Designing a minibinder for a DUF2794 protein

The target is a DUF2794 domain-containing protein from Alphaproteobacteria, and the sequence used may be just one domain of it.

Target sequence: MSLILDIYGRMVMAGEAKDYGIGMAKDEAVFAIYRRHAETPTWSIVKTPRLANAQGAYSVLGGQGQVLRRGRDLKQVLRVFDGRRFDVV

Starting binder, 74 residues: PALLIMKYIRLAFAVGLFLYGDSMKEFEKYEKKLKKVVKKLAKKLSKKERKEVLKVFEKEGKEARKKVKKRKAQ

The site is largely hydrophobic, combining the target's helical Ile4, Leu5 and Tyr8 with strand residues that include Tyr20, Ile22, Met24, Phe31 and Lys47. The binder lays its first helix across this surface, with its second and third helices at the edges. All structures and binding effects described here are computed, and none has been measured.

1. Binder Ala14, in the first helix, rests against target Tyr20 and Ile22. Is A14G predicted to strengthen or weaken binding? To weaken it. Glycine only grazes Ile22, and binder Phe18 loses contact with target Tyr58. The alanine methyl probably fills a small space while also steadying the helix.

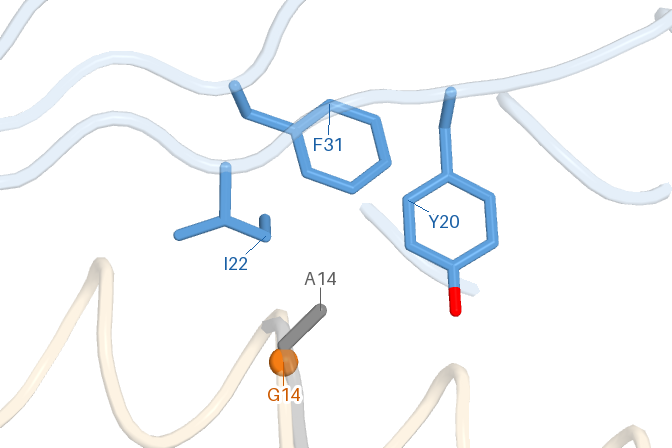
A14G beside target Tyr20, Ile22 and Phe31, with the old side chain gray, the new one orange and target residues blue. Only one of the repeated predictions is pictured each time, with dashes for its possible hydrogen bonds; the description keeps to bonds found in a majority of the models.

2. Binder Gly21, in the loop after that helix, just brushes target Met24. Does G21M affect binding? It seems to: predicted binding weakens. Methionine lies against target Met24 and Ala29, and binder Arg71 gains a hydrogen bond to the target's Lys26 backbone. However, binder Phe18, Leu34 and Arg71 lose contact with target Tyr58, Met1 and Met24, respectively, so the added bulk may unsettle the surrounding fit.

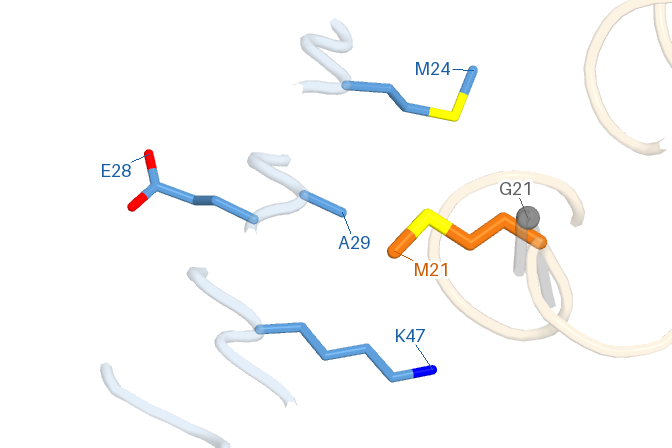
G21M with target Met24, Glu28, Ala29 and Lys47.

3. Binder Phe18, in the first helix, sits in a pocket formed by target Ile4, Ala29, Val30, Phe31, Ile45, Val46, Lys47 and Tyr58. Would F18W strengthen the grip? No, the predicted grip is far weaker. The candidate has no reliable bound arrangement, which suggests that tryptophan's double ring is too large for the pocket.

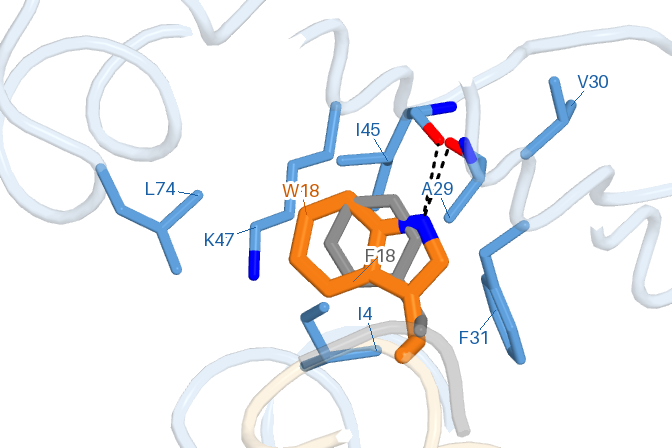
F18W with target Ile4, Ala29, Val30, Phe31, Ile45, Lys47 and Leu74.

4. Binder Lys67, in the third helix, makes only glancing contact with target Met24. Does K67R improve predicted binding? Yes. Arginine lies against Met24 and hydrogen-bonds to the backbone of target Ile22. Its longer reach and flat guanidinium group probably suit this exposed strand edge. This candidate becomes the best design so far.

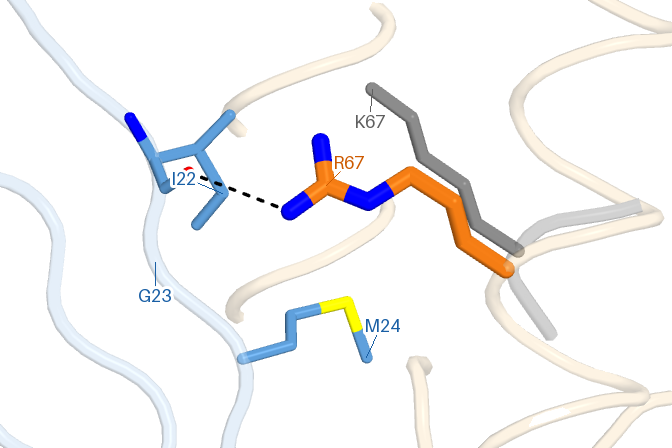
K67R with target Ile22, Gly23 and Met24.

5. Binder Arg67 now engages the target's Ile22 backbone and Met24. How would you characterise the outcome of R67W? Predicted binding is impaired. Tryptophan still contacts Met24, but the hydrogen bond disappears and binder Leu17 loses its own contact with Met24. Hydrophobic surface alone seems a poor substitute, and arginine stays.

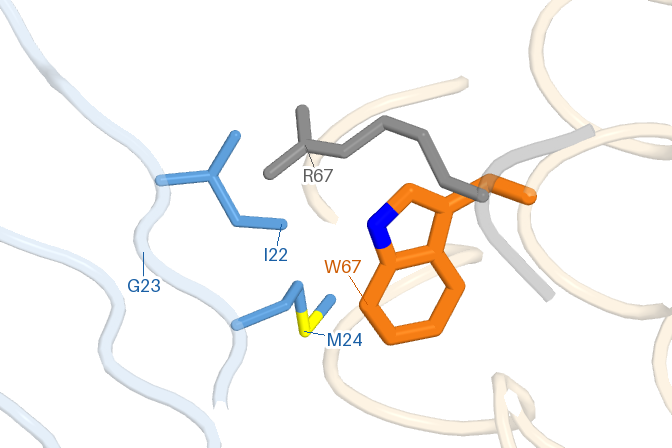
R67W with target Ile22, Gly23 and Met24.

6. Gln74, at the binder's tail, leans on target Lys26 and hydrogen-bonds to its backbone. What is the net effect of Q74H? A net loss in predicted binding. Histidine hardly reaches Lys26 and forms no such bond, perhaps because its rigid ring cannot place a polar group as freely as glutamine can.

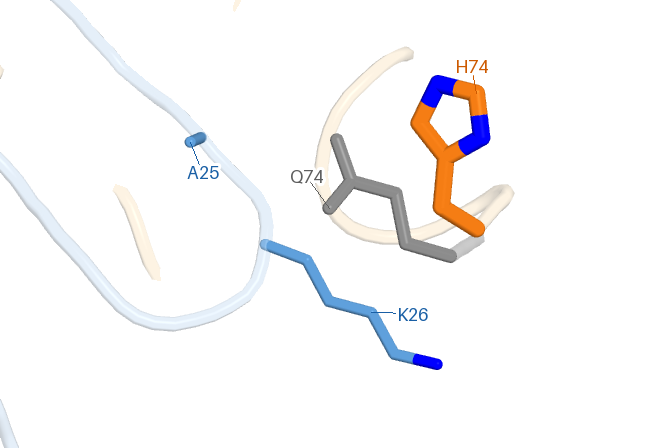
Q74H with target Ala25 and Lys26.

7. Binder Leu17, in the first helix, covers target Ile22 and Met24. Should L17E strengthen or weaken binding? It is predicted to weaken it greatly. Glutamate only skims both residues, and binder Arg67 loses its hydrogen bond, although binder Leu19 gains contact with target Ile4. A charged carboxylate is probably costly against these nonpolar side chains.

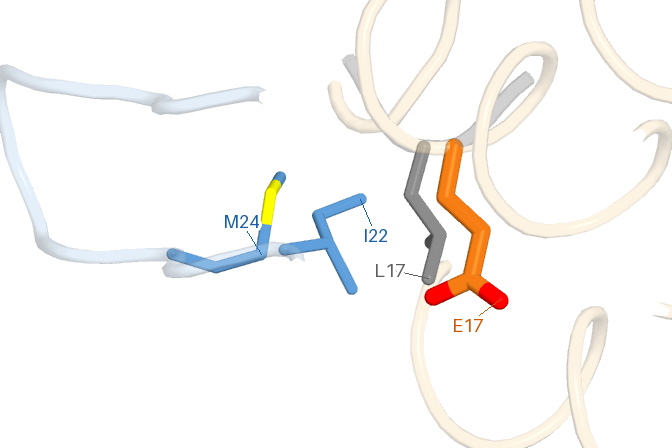
L17E with target Ile22 and Met24.

8. Binder Arg67 still holds the target's Ile22 backbone and Met24. Does R67Q, a neutral but polar mutation, make a difference? It appears to: computed binding weakens. Glutamine keeps no lasting contact with the target. It can donate hydrogen bonds, but is probably too short to deliver one here.

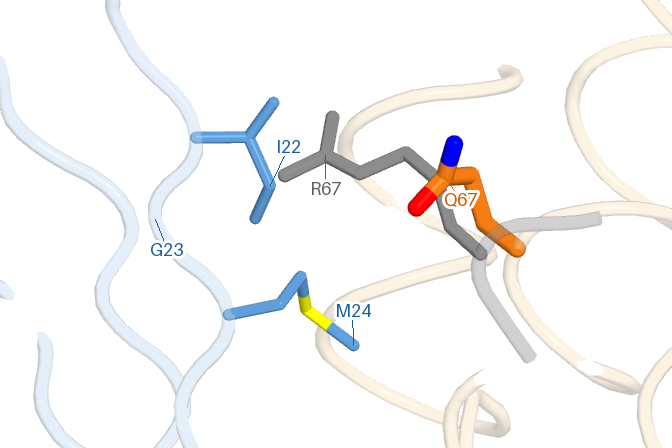
R67Q with target Ile22, Gly23 and Met24.

9. Would R67F, putting a phenyl ring where binder Arg67 meets target Ile22 and Met24, tighten the grip? No, it is predicted to loosen it. Phenylalanine finds no stable contact, and binder Leu17 comes away from Met24. The ring has no hydrogen-bond donor, which likely contributes to the loss.

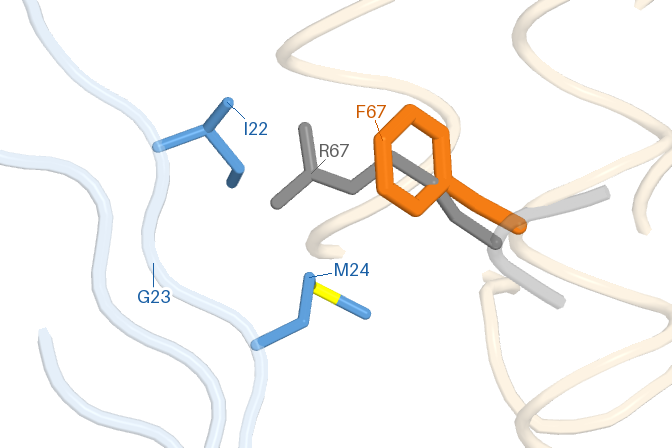
R67F with target Ile22, Gly23 and Met24.

10. Binder Leu19, near the end of the first helix, makes a backbone hydrogen bond to target Lys47. Does L19F improve binding? No, it makes predicted binding much worse. The bond survives and the ring reaches target Ile4 and Leu74, but binder Val15 loses contact with target Phe31. The new contacts may come at the price of seating the helix less well.

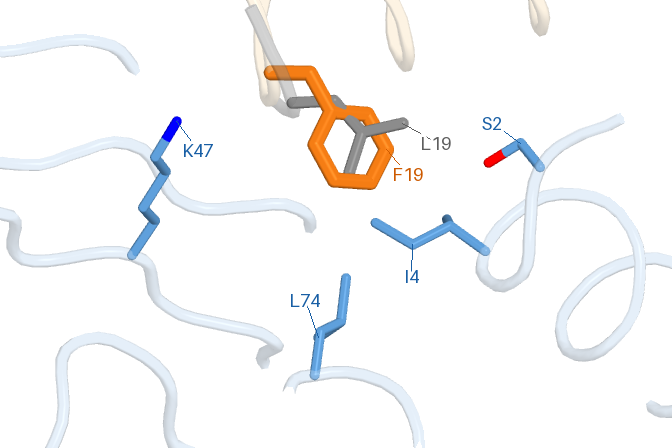
L19F with target Ser2, Ile4, Lys47 and Leu74.

11. Binder Val15, in the first helix, nestles among target Ile4, Leu5 and Phe31. How does V15L fare? Predicted binding is severely impaired. Leucine touches the same residues, while binder Phe18 gains contact with target Ile22 and binder Arg67 loses its hydrogen bond. These changes suggest that even one extra carbon shifts the binder in a tight space.

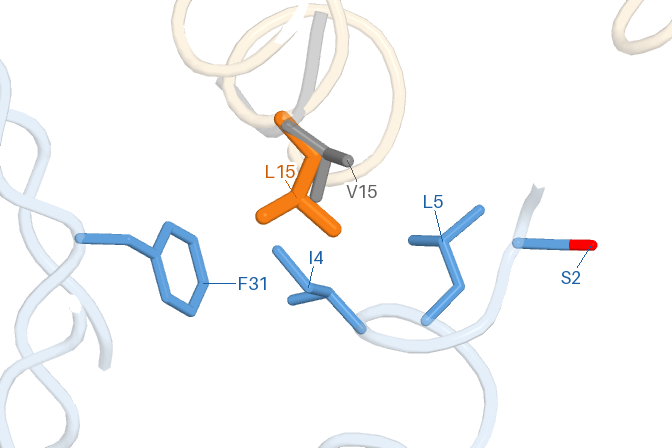
V15L with target Ser2, Ile4, Leu5 and Phe31.

12. Binder Leu11, in the same helix, contacts target Leu5, Tyr8, Tyr20 and Phe31, and has a backbone hydrogen bond to that Tyr20. What is the net effect of L11M? A large predicted loss. Methionine keeps most of these interactions but misses Phe31, and binder Arg67 again loses its hydrogen bond. Leucine's branched shape probably fills this hollow better than a flexible, unbranched chain.

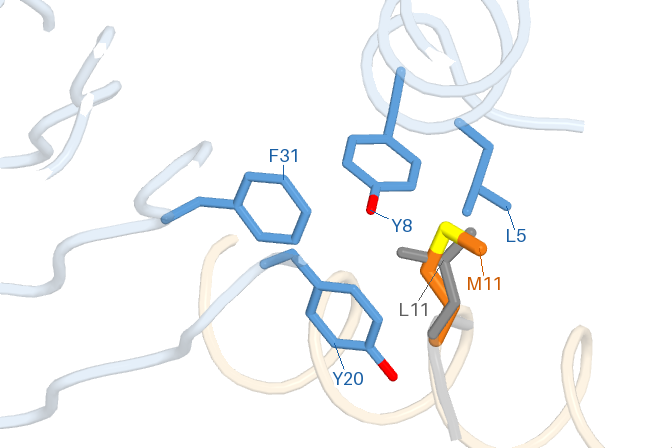
L11M with target Leu5, Tyr8, Tyr20 and Phe31.

13. R67E reverses the charge where binder Arg67 meets the target's Ile22 backbone and Met24. Is binding expected to strengthen or weaken? To weaken, by a wide margin. Glutamate makes no persistent target contact. It cannot donate a hydrogen bond to a backbone carbonyl, and its negative charge may be unwelcome near one.

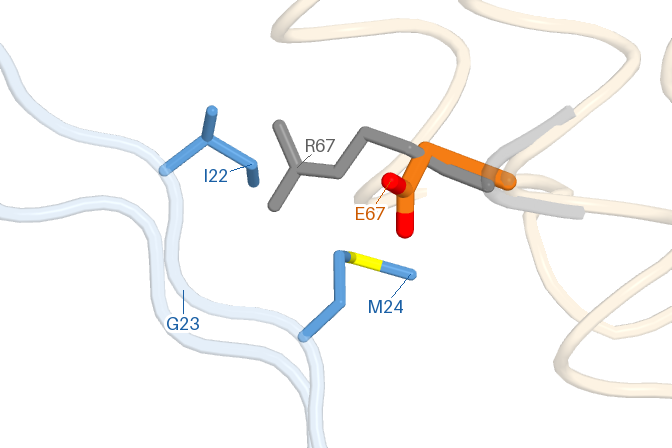
R67E with target Ile22, Gly23 and Met24.

14. Binder Lys55, in the third helix, has no regular contact with the target. Does K55R affect binding? It doesn't appear to, as the prediction stays about the same. Arginine also remains clear of the target, so one exposed positive charge probably just stands in for another. Lysine is kept.

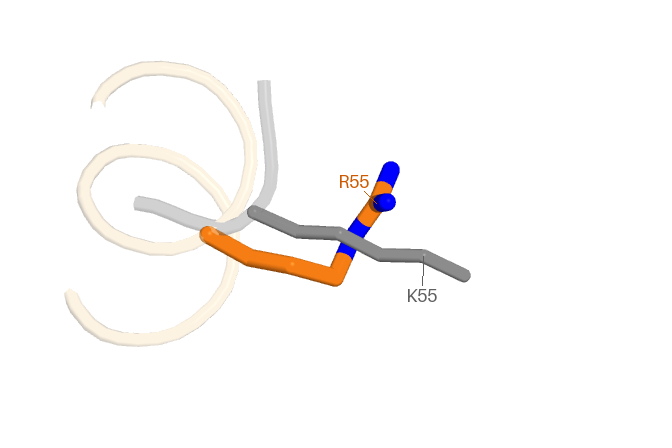
K55R, with no target residue near enough to draw.

15. Binder Phe18 fills the pocket lined by target Ile4, Phe31, Lys47 and their neighbours. Would the small side chain of F18A give a stronger grip? No, the predicted grip is much weaker, and no dependable bound pose emerges. Alanine presumably leaves the pocket empty. Taken with the tryptophan result, this points to a close size match for phenylalanine.

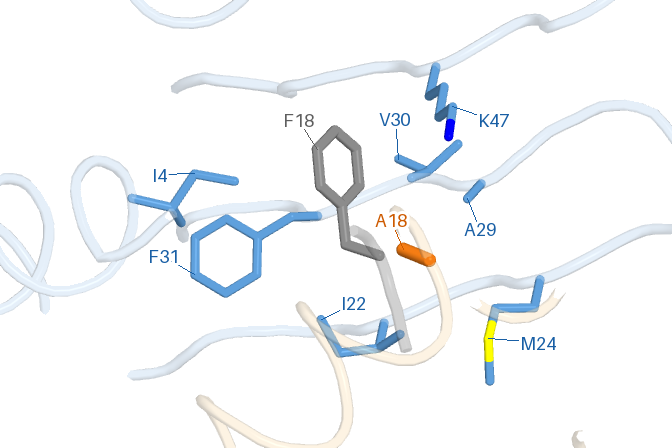
F18A with target Ile4, Ile22, Met24, Ala29, Val30, Phe31 and Lys47.

16. Binder Arg71, late in the third helix, rests on target Met24 in the best design so far. Does R71K improve predicted binding? Yes. Lysine contacts target Met24 and Ala25 and hydrogen-bonds to the backbones of Ala25 and Glu28, while binder Phe18 gains a backbone hydrogen bond to target Lys47. The compact amino group probably fits this turn better than guanidinium does. The mutation is carried forward alongside K67R.

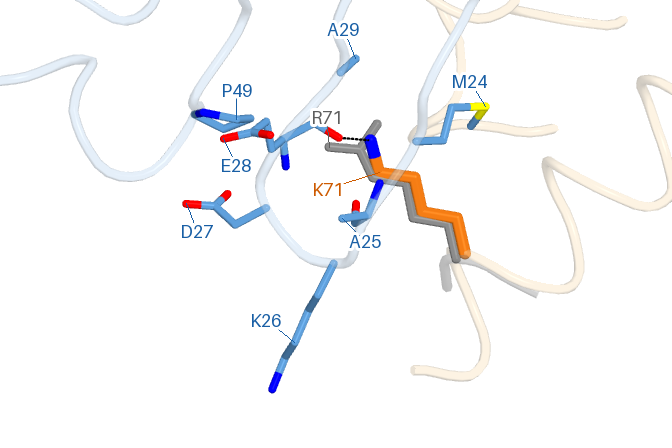
R71K with target Met24, Ala25, Lys26, Asp27, Glu28, Ala29 and Pro49.

17. With Lys71 in place, binder Arg67 still engages target Ile22 and Met24. How does R67F fare in this setting? Predicted binding is heavily impaired. Binder Tyr8 picks up contact with target Leu5, but phenylalanine again has no settled contact and binder Leu17 loses Met24. Lys71 apparently cannot make up for the missing arginine.

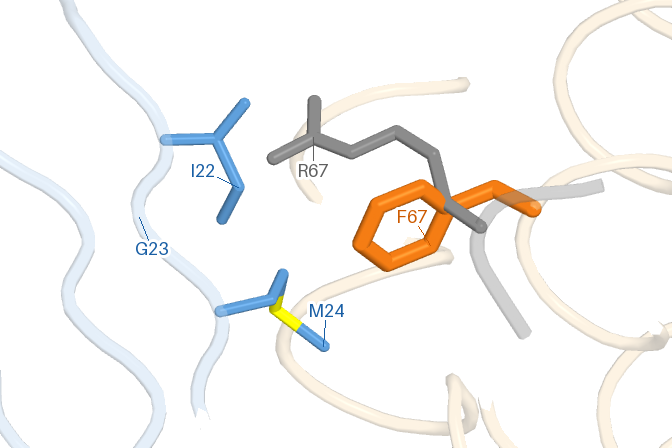
R67F in the Lys71 design, with target Ile22, Gly23 and Met24.

18. The binder's own Tyr20, at the end of the first helix, lightly touches target Lys47. What is the net effect of Y20H? Essentially none on predicted binding. Histidine's contact is equally faint, so neither ring seems to contribute much, and tyrosine stays.

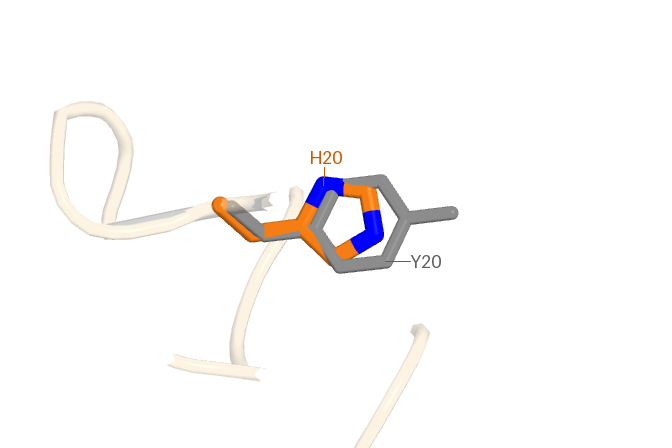
Y20H, with no target residue near enough to draw.

19. Binder Lys72, in the third helix, makes no sustained contact with the target. Is K72L predicted to strengthen or weaken binding? To strengthen it, and the mutation is kept. Leucine also stays off the target, so the contacts do not explain the gain. An effect on the binder's own helix is possible but unproven.

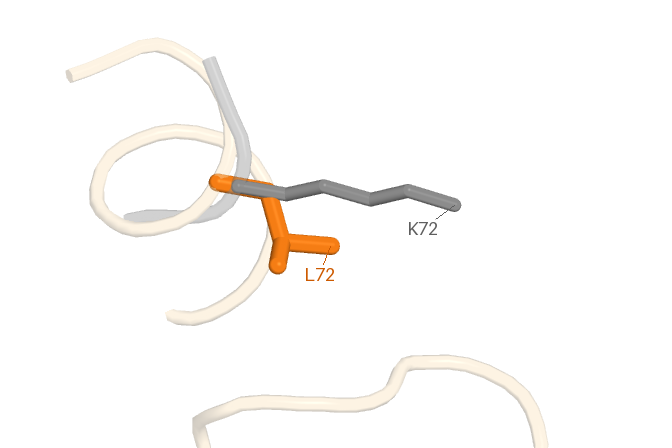
K72L, with no target residue near enough to draw.

The best design overall carries K67R, R71K and K72L, and is predicted to bind far better than the starting binder.

Final sequence: PALLIMKYIRLAFAVGLFLYGDSMKEFEKYEKKLKKVVKKLAKKLSKKERKEVLKVFEKEGKEARKRVKKKLAQ

Its interface is modelled with confidence and also includes a salt bridge from binder Asp22 to target Lys47 and a contact between binder Val37 and target Met1. Binder Lys71 keeps its hydrogen bond to target Ala25, though the Glu28 bond and binder Phe18's bond to target Lys47 no longer appear.

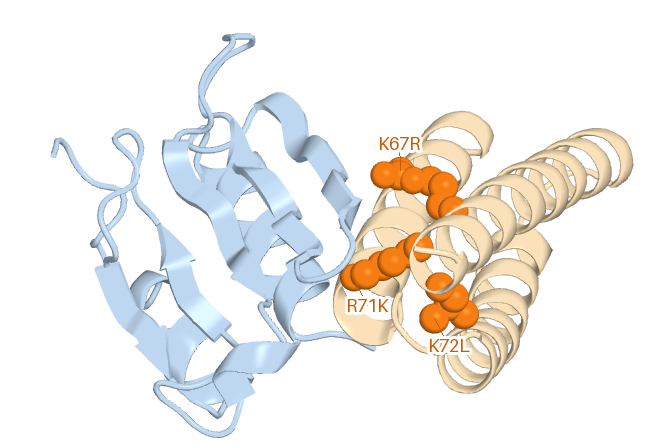
The final complex, with the target pale blue, the binder pale orange and side chains that differ from the start as orange spheres.

The predictions favor a closely fitted hydrophobic face on the binder's first helix. Phe18 anchors it in the pocket around target Ile4 and Phe31, with branched Leu11 and compact Val15 against target Leu5 and Phe31. Binder Ala14 and Leu17 supply nonpolar cover along target Tyr20, Ile22 and Met24. At the rim, the predictions favor long hydrogen-bond donors that reach the target's backbone: binder Arg67 for Ile22, Lys71 for Ala25 and Gln74 for Lys26. Leucine is preferred to lysine at binder position 72 for unclear reasons, while positions 20 and 55 tolerate the conservative swaps tried.

On the binder, the predictions argue against resizing Phe18, reshaping Leu11, removing the methyl of Ala14, adding bulk at 15, 19 or 21, placing a negative charge at 17 or 67, and trading the donors at 67 or 74 for rings. An extra contact is no sure gain if it disturbs the fit of its neighbours.